# Fitting a nanobody to an acylphosphatase

A tryptophan, with its broad indole ring and a ring NH that can donate a hydrogen bond, sits on a helix of our target, an acylphosphatase from an unclassified gammaproteobacterium. The binder is a 119-residue nanobody. Every structure and binding outcome here comes from prediction, and none from measurement.

Target sequence: MGYEVTDATVALTGLIRGRVQGVLFWAETLARARKLGLKGWVKNTREGDVAVLLAGPEEDVRSMQNWLRSDPPLARVDSVELTECAPPACSGFEIRY

Starting nanobody: QVKLEESGGGLVQAGRSLRLSCAASEHLSSILIMGWFRQAPGKERESVAVILVEGGHTSYADSVKGRFTISRDNAKKTLYLQMNSLKPEDTAVYYCAALRISNVDYWSWGQGTQVTVSS

The two are predicted to dock like this:
């Protein structure tokens, strides 16, 4: 790529589809995102998916993305569809409703 | 890893109540999430109720909302599940589980306690 990321940060947002709703999946997502120091949020959608915004150092966001795709315990992840977005205003990682 | 020991299961008539307890081997402040899970014969293990230890936010499976209450006693290092208005479909082995702040890659699980609800 021909661009330079001086802060080495990226923000991705989108949907995780599958058997992913329930307190367990979004709680594990929250726990891991906070351990990695990411900013953003996780939320259950009315359609049965999980929506996320993940922001932070590219290495850490990629690590989180790979984890989501690896079928975390007690979930069945069919797809992870994340795209770049504007950085979030929030200062940490939170649950949204 | 945290050691978890469940108790309080048994045989009970539909419409009655039971209270499950789960003793943890360490202070709850080292735990991010605790919860109760259950598994009926031939079925997948499912979440019943969870609590974020910091802040106390709770979430329940739809099938138990209004009937079950998760709570904890930090001084006793114990997690509880109050199960009211029990139904035969609540019959299962109930497991306590915890996710430590220092190791979010896998859960610690108890041995389980059987709950059998007769009609």
């Amino acid at each position: 790529m021909g661009y330079e990321v001086t802060d080495a940060t990226v923000a991705l947002t989108g949907l995780i589809r599958g058997r992913v709703q329930g307190v367990l999946f979004w709680a594990e997502t929250l726990a891991r995102a906070r351990k990695l120091g990411l900013k953003g949020w996780v939320k259950n959608t009315r359609e049965g998916d999980v929506a996320v915004l993940l922001a932070g150092p590219e290495e850490d966001v990629r690590s989180m993305q790979n984890w989501l795709r690896s079928d975390p315990p007690l979930a069945r992840v069919d797809s992870v569809e994340l795209t770049e977005c504007a950085p979030p205003a929030c200062s940490g990682f939170e649950i949204r409703y | 890893q945290v050691k978890l020991e469940e108790s309080g299961g048994g045989l009970v008539q539909a419409g009655r109540s039971l209270r499950l307890s789960c003793a943890a081997s360490e202070h709850l402040s080292s735990i991010l999430i605790m919860g109760w899970f259950r598994q009926a014969p031939g079925k997948e293990r499912e979440s019943v109720a969870v609590i974020l230890v910091e802040g106390g936010h709770t979430s329940y499976a739809d099938s138990v909302k209004g009937r079950f209450t998760i709570s904890r006693d930090n001084a006793k290092k114990t997690l509880y599940l109050q199960m009211n208005s029990l139904k035969p479909e609540d019959t299962a082995v109930y497991y306590c589980a915890a996710l430590r702040i220092s190791n979010v890659d896998y859960w610690s699980w108890g041995q389980g306690t059987q709950v059998t609800v007769s009609s």

Numbering runs sequentially along each chain, with no antibody scheme. Each candidate is built on and compared with the working design, the best so far. Replacements are always in the binder. The starting nanobody has no dependable pose, so its residues have no assignable contacts.

## Leu52→Tyr + Asp105→Gln + Trp107→Tyr

This candidate puts a phenol in CDR2, while CDR3 loses a charge and gets a smaller ring. In the model, it appears to bind less well. The pose stays uncertain, leaving no contacts to explain why.

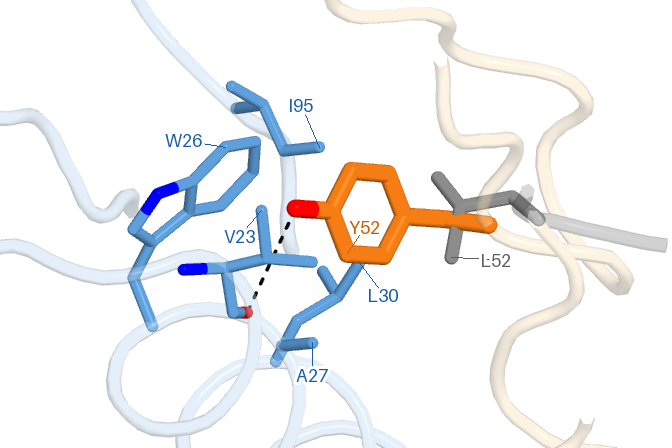
Leu52→Tyr is shown with target Trp26, Leu30 and Ile95, with the old side chain gray, the new one orange and target residues blue. Throughout, dashed lines are the polar contacts of just the one model drawn; some don't hold up in repeat predictions, and the text doesn't count them.

## Leu32→Phe + Leu52→Ala + Asp105→Asn

CDR1 gains a ring, CDR2 a shorter side chain and CDR3 a neutral amide. Against the working design, the prediction comes out worse, again without a settled orientation.

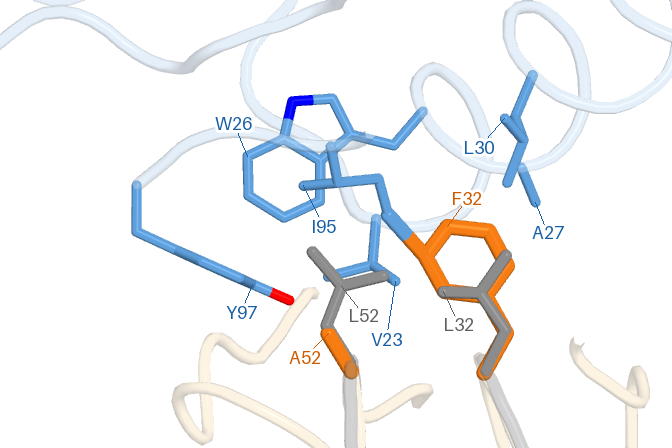
Leu32→Phe and Leu52→Ala are shown with target Trp26, Ala27 and Leu30, the old binder overlaid on the new pose.

## Leu52→Trp + Val104→Trp + Asp105→Asn

Indoles go into CDR2 and CDR3, and the aspartate is neutralized. The model suggests this is probably a poorer binder. The extra aromatic surface finds no definite place on the target.

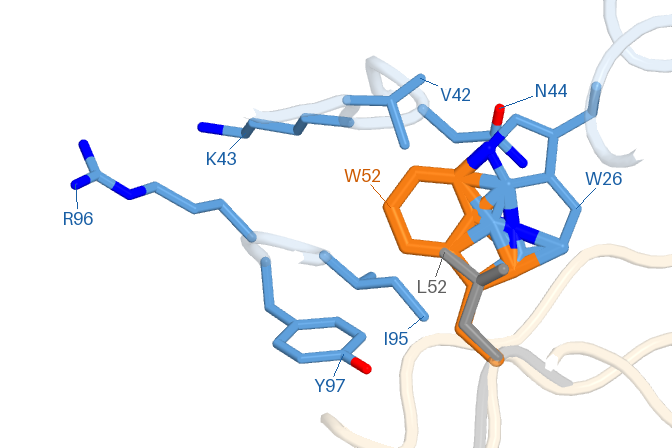
Leu52→Trp is shown with target Trp26, Asn44 and Tyr97, the old binder overlaid on the new pose.

## Val50→Pro + Leu52→Tyr + Asp105→Arg

CDR2 takes a proline and a tyrosine, and a CDR3 charge is reversed. We would expect weaker binding than the working design's. Proline removes a backbone NH and might disturb the strand entering CDR2, but no reliable pose is available to check that.

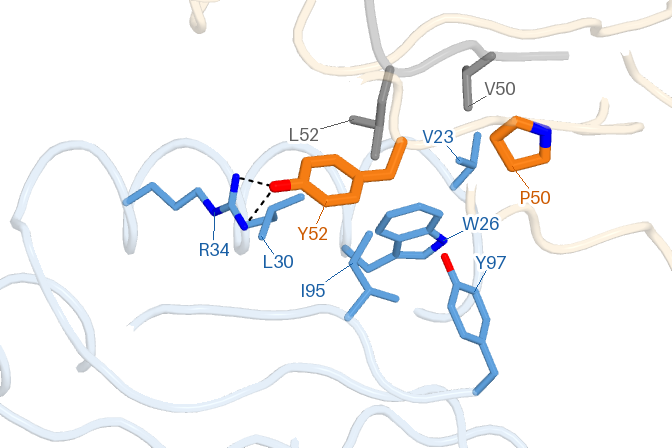
Leu52→Tyr and Val50→Pro are shown with target Val23, Trp26 and Leu30.

## Leu32→Asn + Ile33→Trp + Ile101→Val

Neighbouring CDR1 residues become polar and bulky respectively, and CDR3 loses a methyl group. Predicted binding trails the working design's. The placement remains too doubtful to suggest a cause.

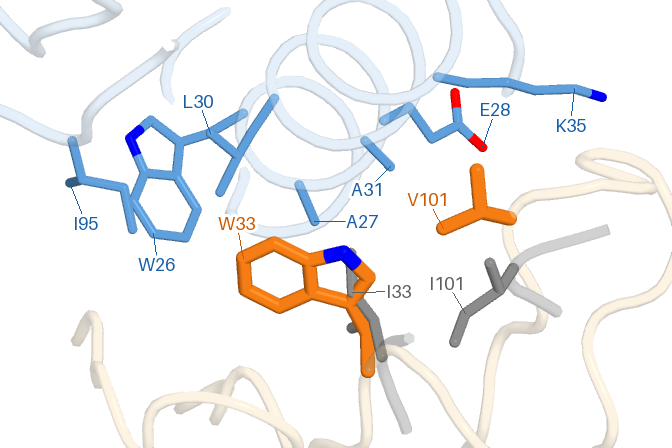
Ile33→Trp and Ile101→Val are shown with target Ala27, Leu30 and Ala31.

## Leu32→Lys + Val50→Tyr + Leu52→Lys

Lysines replace leucines in CDR1 and CDR2, alongside a new CDR2 tyrosine. The candidate behaves computationally as a weaker binder, with no trustworthy interface to interpret.

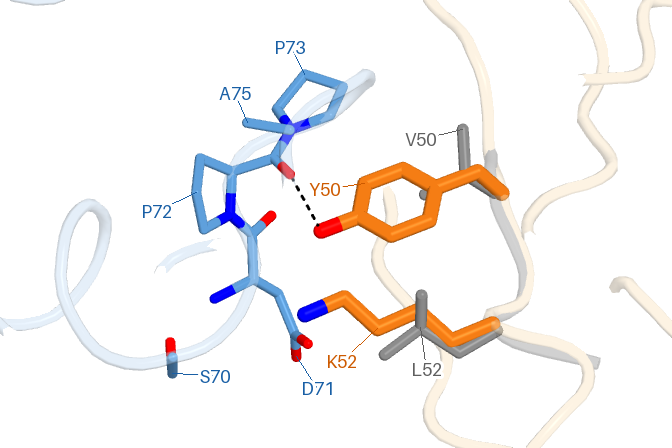
Val50→Tyr and Leu52→Lys are shown with target Asp71, Pro72 and Pro73, the old binder overlaid on the new pose.

## Val50→Phe + Leu99→Phe + Ile101→Leu

Phenyl rings enter CDR2 and CDR3, and a CDR3 isoleucine becomes its isomer. Modelled binding appears about unchanged, so the starting sequence remains the working design.

Contacts can now be read, however. Phe50 rests on target Val23, Phe99 on target Ala27 and Ala31, and Leu101 on Ala31. Small nonpolar helix residues are natural partners for these side chains, though the pairing brings no clear gain.

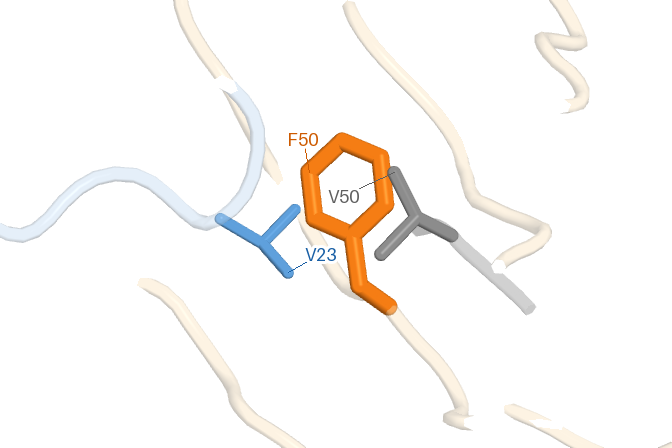
Val50→Phe is shown with target Val23.

## Leu32→Trp + Leu52→Met + Val104→Leu

All three loops stay hydrophobic, with a larger CDR1 residue, a more flexible CDR2 residue and a longer CDR3 residue. The computed comparison goes against this candidate, and its pose is unresolved.

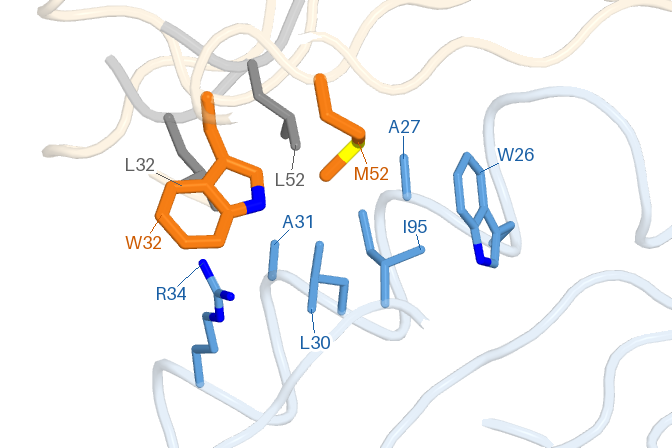
Leu52→Met and Leu32→Trp are shown with target Trp26, Leu30 and Arg34.

## Leu52→Gln + Leu99→Gly + Asp105→Tyr

CDR2 gains an amide, while CDR3 loses one side chain and trades an acid for a ring. This is probably a worse binder, by prediction. With no firm docking, the reason is unclear.

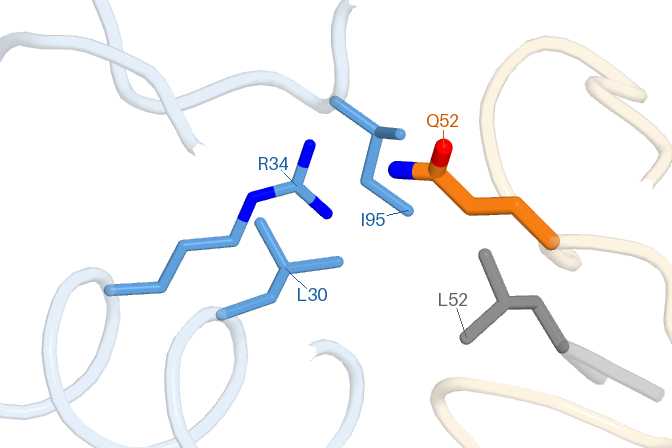
Leu52→Gln is shown with target Leu30, Arg34 and Ile95.

## Ile33→Val + Gly55→Asn + His57→Tyr

A CDR1 side chain is trimmed, and CDR2 gains an amide and a phenol. The candidate is expected to bind far more strongly and becomes the working design.

The pose is now well defined. Val33 sits against target Ala27, Asn55 hydrogen-bonds to target Tyr97, and Tyr57 lies against target Trp26, Ile95 and Tyr97. Tyrosine offers a broad face to these aromatic and aliphatic groups, plausibly linking the helix to the target's C-terminal segment while the amide fixes direction. The three replacements arrive together, so they share the credit.

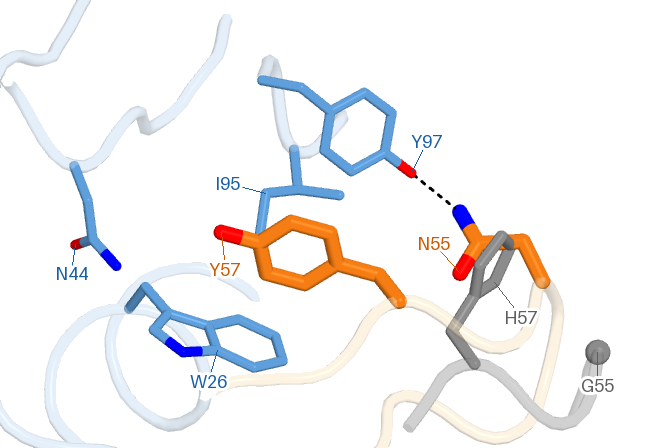
His57→Tyr and Gly55→Asn are shown with target Trp26, Asn44, Ile95 and Tyr97.

## Val33→Trp + Tyr57→Leu + Ser59→Trp

Val33 and Tyr57 hold the contacts just described, while CDR2's Ser59 touches target Val23 and Trp26 and hydrogen-bonds to the latter. Modelled binding falls behind the working design's.

Trp33 reaches target Ala27, Leu30 and Ile95 and bonds to the Ala27 backbone, and binder Ser102 gains a backbone hydrogen bond to target Lys35. But Leu57 keeps only Tyr97, Trp59 packs without the serine's hydrogen bond, and binder Val50 leaves Trp26. The weakened hold around Trp26 probably outweighs the gains.

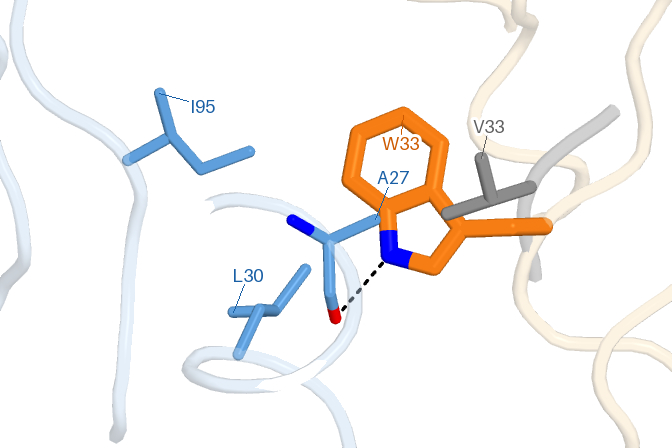
Val33→Trp is shown with target Ala27, Leu30 and Ile95.

## Ser30→Asn + Glu54→Asp + Leu99→Arg

Ser30 in CDR1 has no lasting contact, Glu54 in CDR2 forms a salt bridge with target Arg34, and Leu99 in CDR3 grazes target Glu28 and Ala31. The model treats this candidate as a severely compromised binder.

Asn30 stays free, Asp54 keeps the bridge, and Arg99 adds another with Glu28, while binder Val33 loses Ala27. Perhaps accommodating the new charge pairs pulls CDR1 off the helix, but the contacts hardly explain so large a drop.

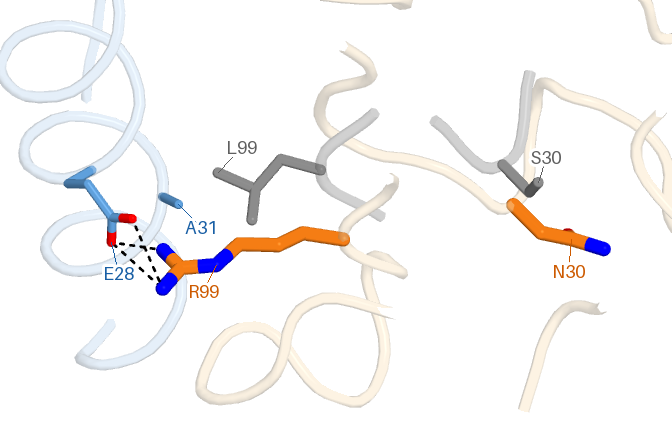
Leu99→Arg and Ser30→Asn are shown with target Glu28 and Ala31.

## Val50→Leu + Glu54→Gly + Tyr57→His

In CDR2, Val50 rests on target Val23 and Trp26, Glu54 pairs with Arg34, and Tyr57 spans Trp26, Ile95 and Tyr97. Replacing them appears to leave the binder much worse in the model.

The defined pose disappears. Glycine cannot make the salt bridge and histidine offers less nonpolar surface, so the loop probably loses several supports at once.

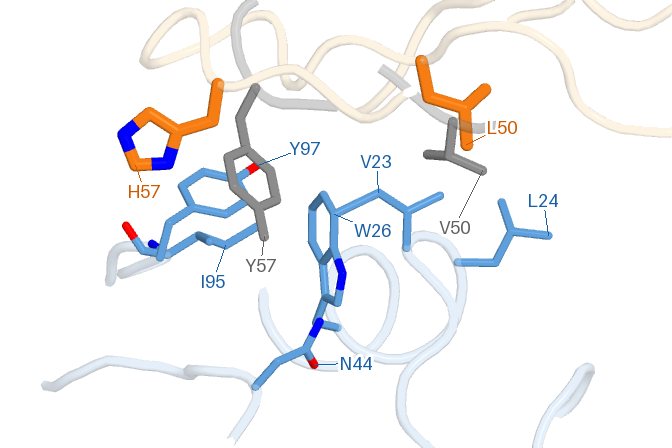
Tyr57→His and Val50→Leu are shown with target Val23, Trp26, Ile95 and Tyr97.

## Glu54→Asp + Arg100→Ser + Val104→Pro

Glu54 pairs with target Arg34; in CDR3, Arg100 has no regular partner and Val104 touches target Ala31. Relative to the working design, the prediction is worse.

Asp54 retains the bridge, Ser100 stays free, and Pro104 touches Ala31 and Lys35, so the contacts show no obvious defect. Both Asp54 candidates lose ground, hinting that glutamate's reach matters, though neither isolates it.

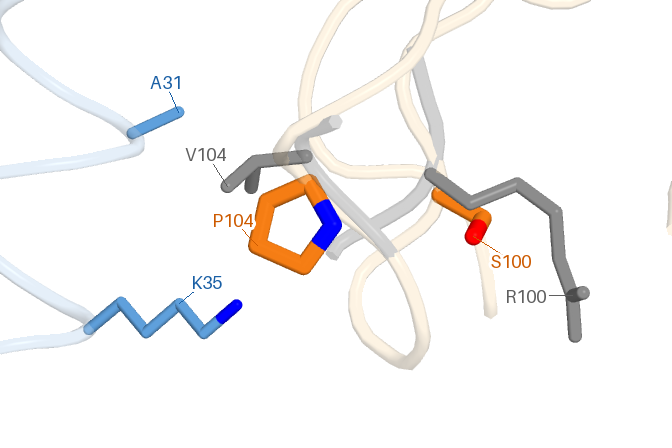
Val104→Pro and Arg100→Ser are shown with target Ala31 and Lys35.

## Leu32→Val + Val50→Ile + Val104→Ile

Binder Leu32 and Val104 both meet target Ala31, and Val50 meets Val23 and Trp26. The computed verdict is probably a far poorer binder.

Val32 and Ile50 keep those partners, while Ile104 moves from Ala31 to target Arg32 and Lys35. Binder Ile101 picks up target Lys35, and Trp109 picks up target Leu74. This may reflect a less favorable seating of CDR3, though the size of the loss is unexplained.

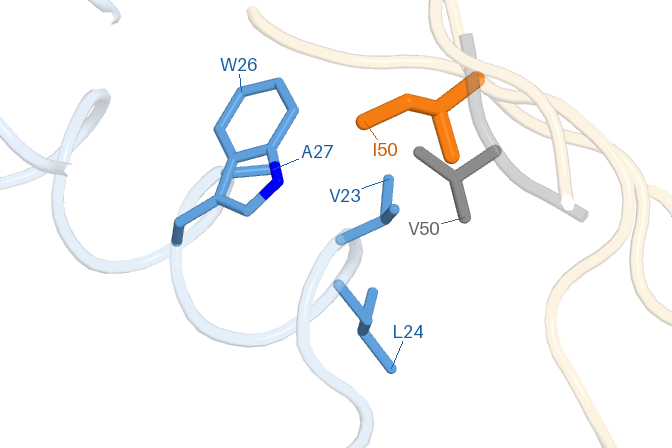
Val50→Ile is shown with target Val23, Leu24, Trp26 and Ala27.

## Leu52→Ala + Thr58→Ala + Val104→Leu

In CDR2, Leu52 lies against target Trp26 and Leu30 and Thr58 has no steady partner; Val104 touches Ala31. The candidate is expected to bind more strongly and becomes the working design.

Ala52 keeps only Trp26, Ala58 stays free, and Leu104 extends across Ala31, Arg34 and Lys35, whose long aliphatic stems suit a leucine. Binder Asn55 adds hydrogen bonds to the target Ile95 backbone and, through its own backbone, to Tyr97. Binder Tyr57 bonds to target Asn44, while Asp105 loses a salt bridge with target Arg32.

The smaller residue at 52 may let CDR2 settle closer. Ala52 and Leu104 each appeared in earlier, poorer candidates, so any benefit seems to depend on the surrounding sequence.

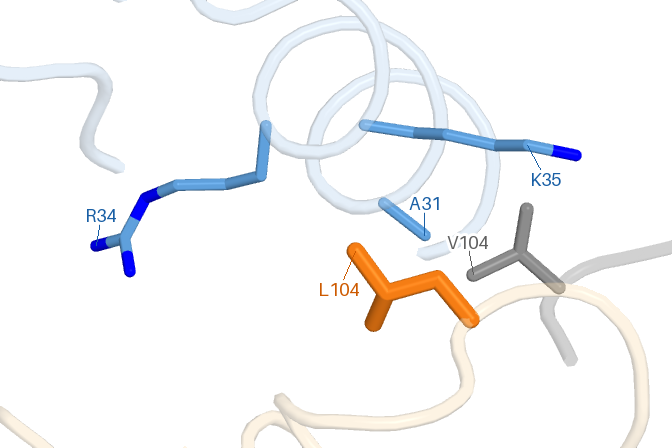
Val104→Leu is shown with target Ala31, Arg34 and Lys35.

## Arg100→Pro + Ile101→Leu + Tyr106→Glu

None of these CDR3 residues touches the target consistently. Predicted binding surpasses the working design's, and the replacements are kept.

Pro100 and Glu106 remain free, Leu101 just brushes target Arg34, and binder Asp105 now packs against target Lys35. The effect is probably indirect: proline may stiffen the loop, and a more negative CDR3 should suit the basic end of the helix.

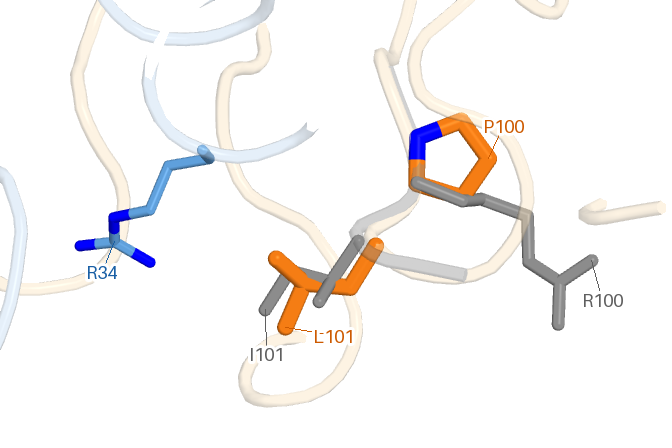
Ile101→Leu and Arg100→Pro are shown with target Arg34.

## The resulting design

This last candidate is the best overall, with a confidently modelled interface and predicted binding far better than the start. It carries Ile33→Val + Leu52→Ala + Gly55→Asn + His57→Tyr + Thr58→Ala + Arg100→Pro + Ile101→Leu + Val104→Leu + Tyr106→Glu.

Final nanobody: QVKLEESGGGLVQAGRSLRLSCAASEHLSSILVMGWFRQAPGKERESVAVIAVENGYASYADSVKGRFTISRDNAKKTLYLQMNSLKPEDTAVYYCAALPLSNLDEWSWGQGTQVTVSS

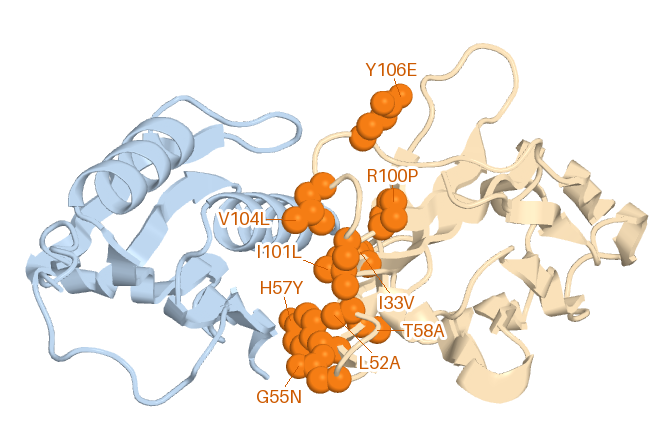
The final complex shows the target in pale blue and the binder in pale orange, with side chains that differ from the start as orange spheres.

## What this target asks of a binder

The predictions favor a CDR2 fitted around target Trp26, with compact side chains at binder positions 50 and 52 and a serine at 59 that hydrogen-bonds to Trp26 and the Val23 backbone. Tyrosine at 57 covers target Trp26, Ile95, Arg96 and Tyr97 and bonds to Asn44. Asparagine at 55 and the backbone from 55 to 57 secure the target's C-terminal segment.

Along the helix, the models favor modest hydrophobic residues: binder Val33 on target Ala27, Leu32 on Leu30, Ala31 and Arg34, and Leu104 on Arg34 and Lys35. The basic pair also takes acids, with binder Glu54 meeting Arg34 and Asp105 meeting Lys35. At the other end, framework Phe37 and Ser47 and CDR3's Trp107 cover target Leu24, and Trp107 hydrogen-bonds to Glu28.

The predictions argue against tryptophan at 33 or 59, a smaller residue at 57, and shortening or removing the acid at 54, although each was tested only in combination. An added salt bridge or extra bulk is no guarantee of a gain, and the favored designs all keep the fit around Trp26 and Tyr97 intact.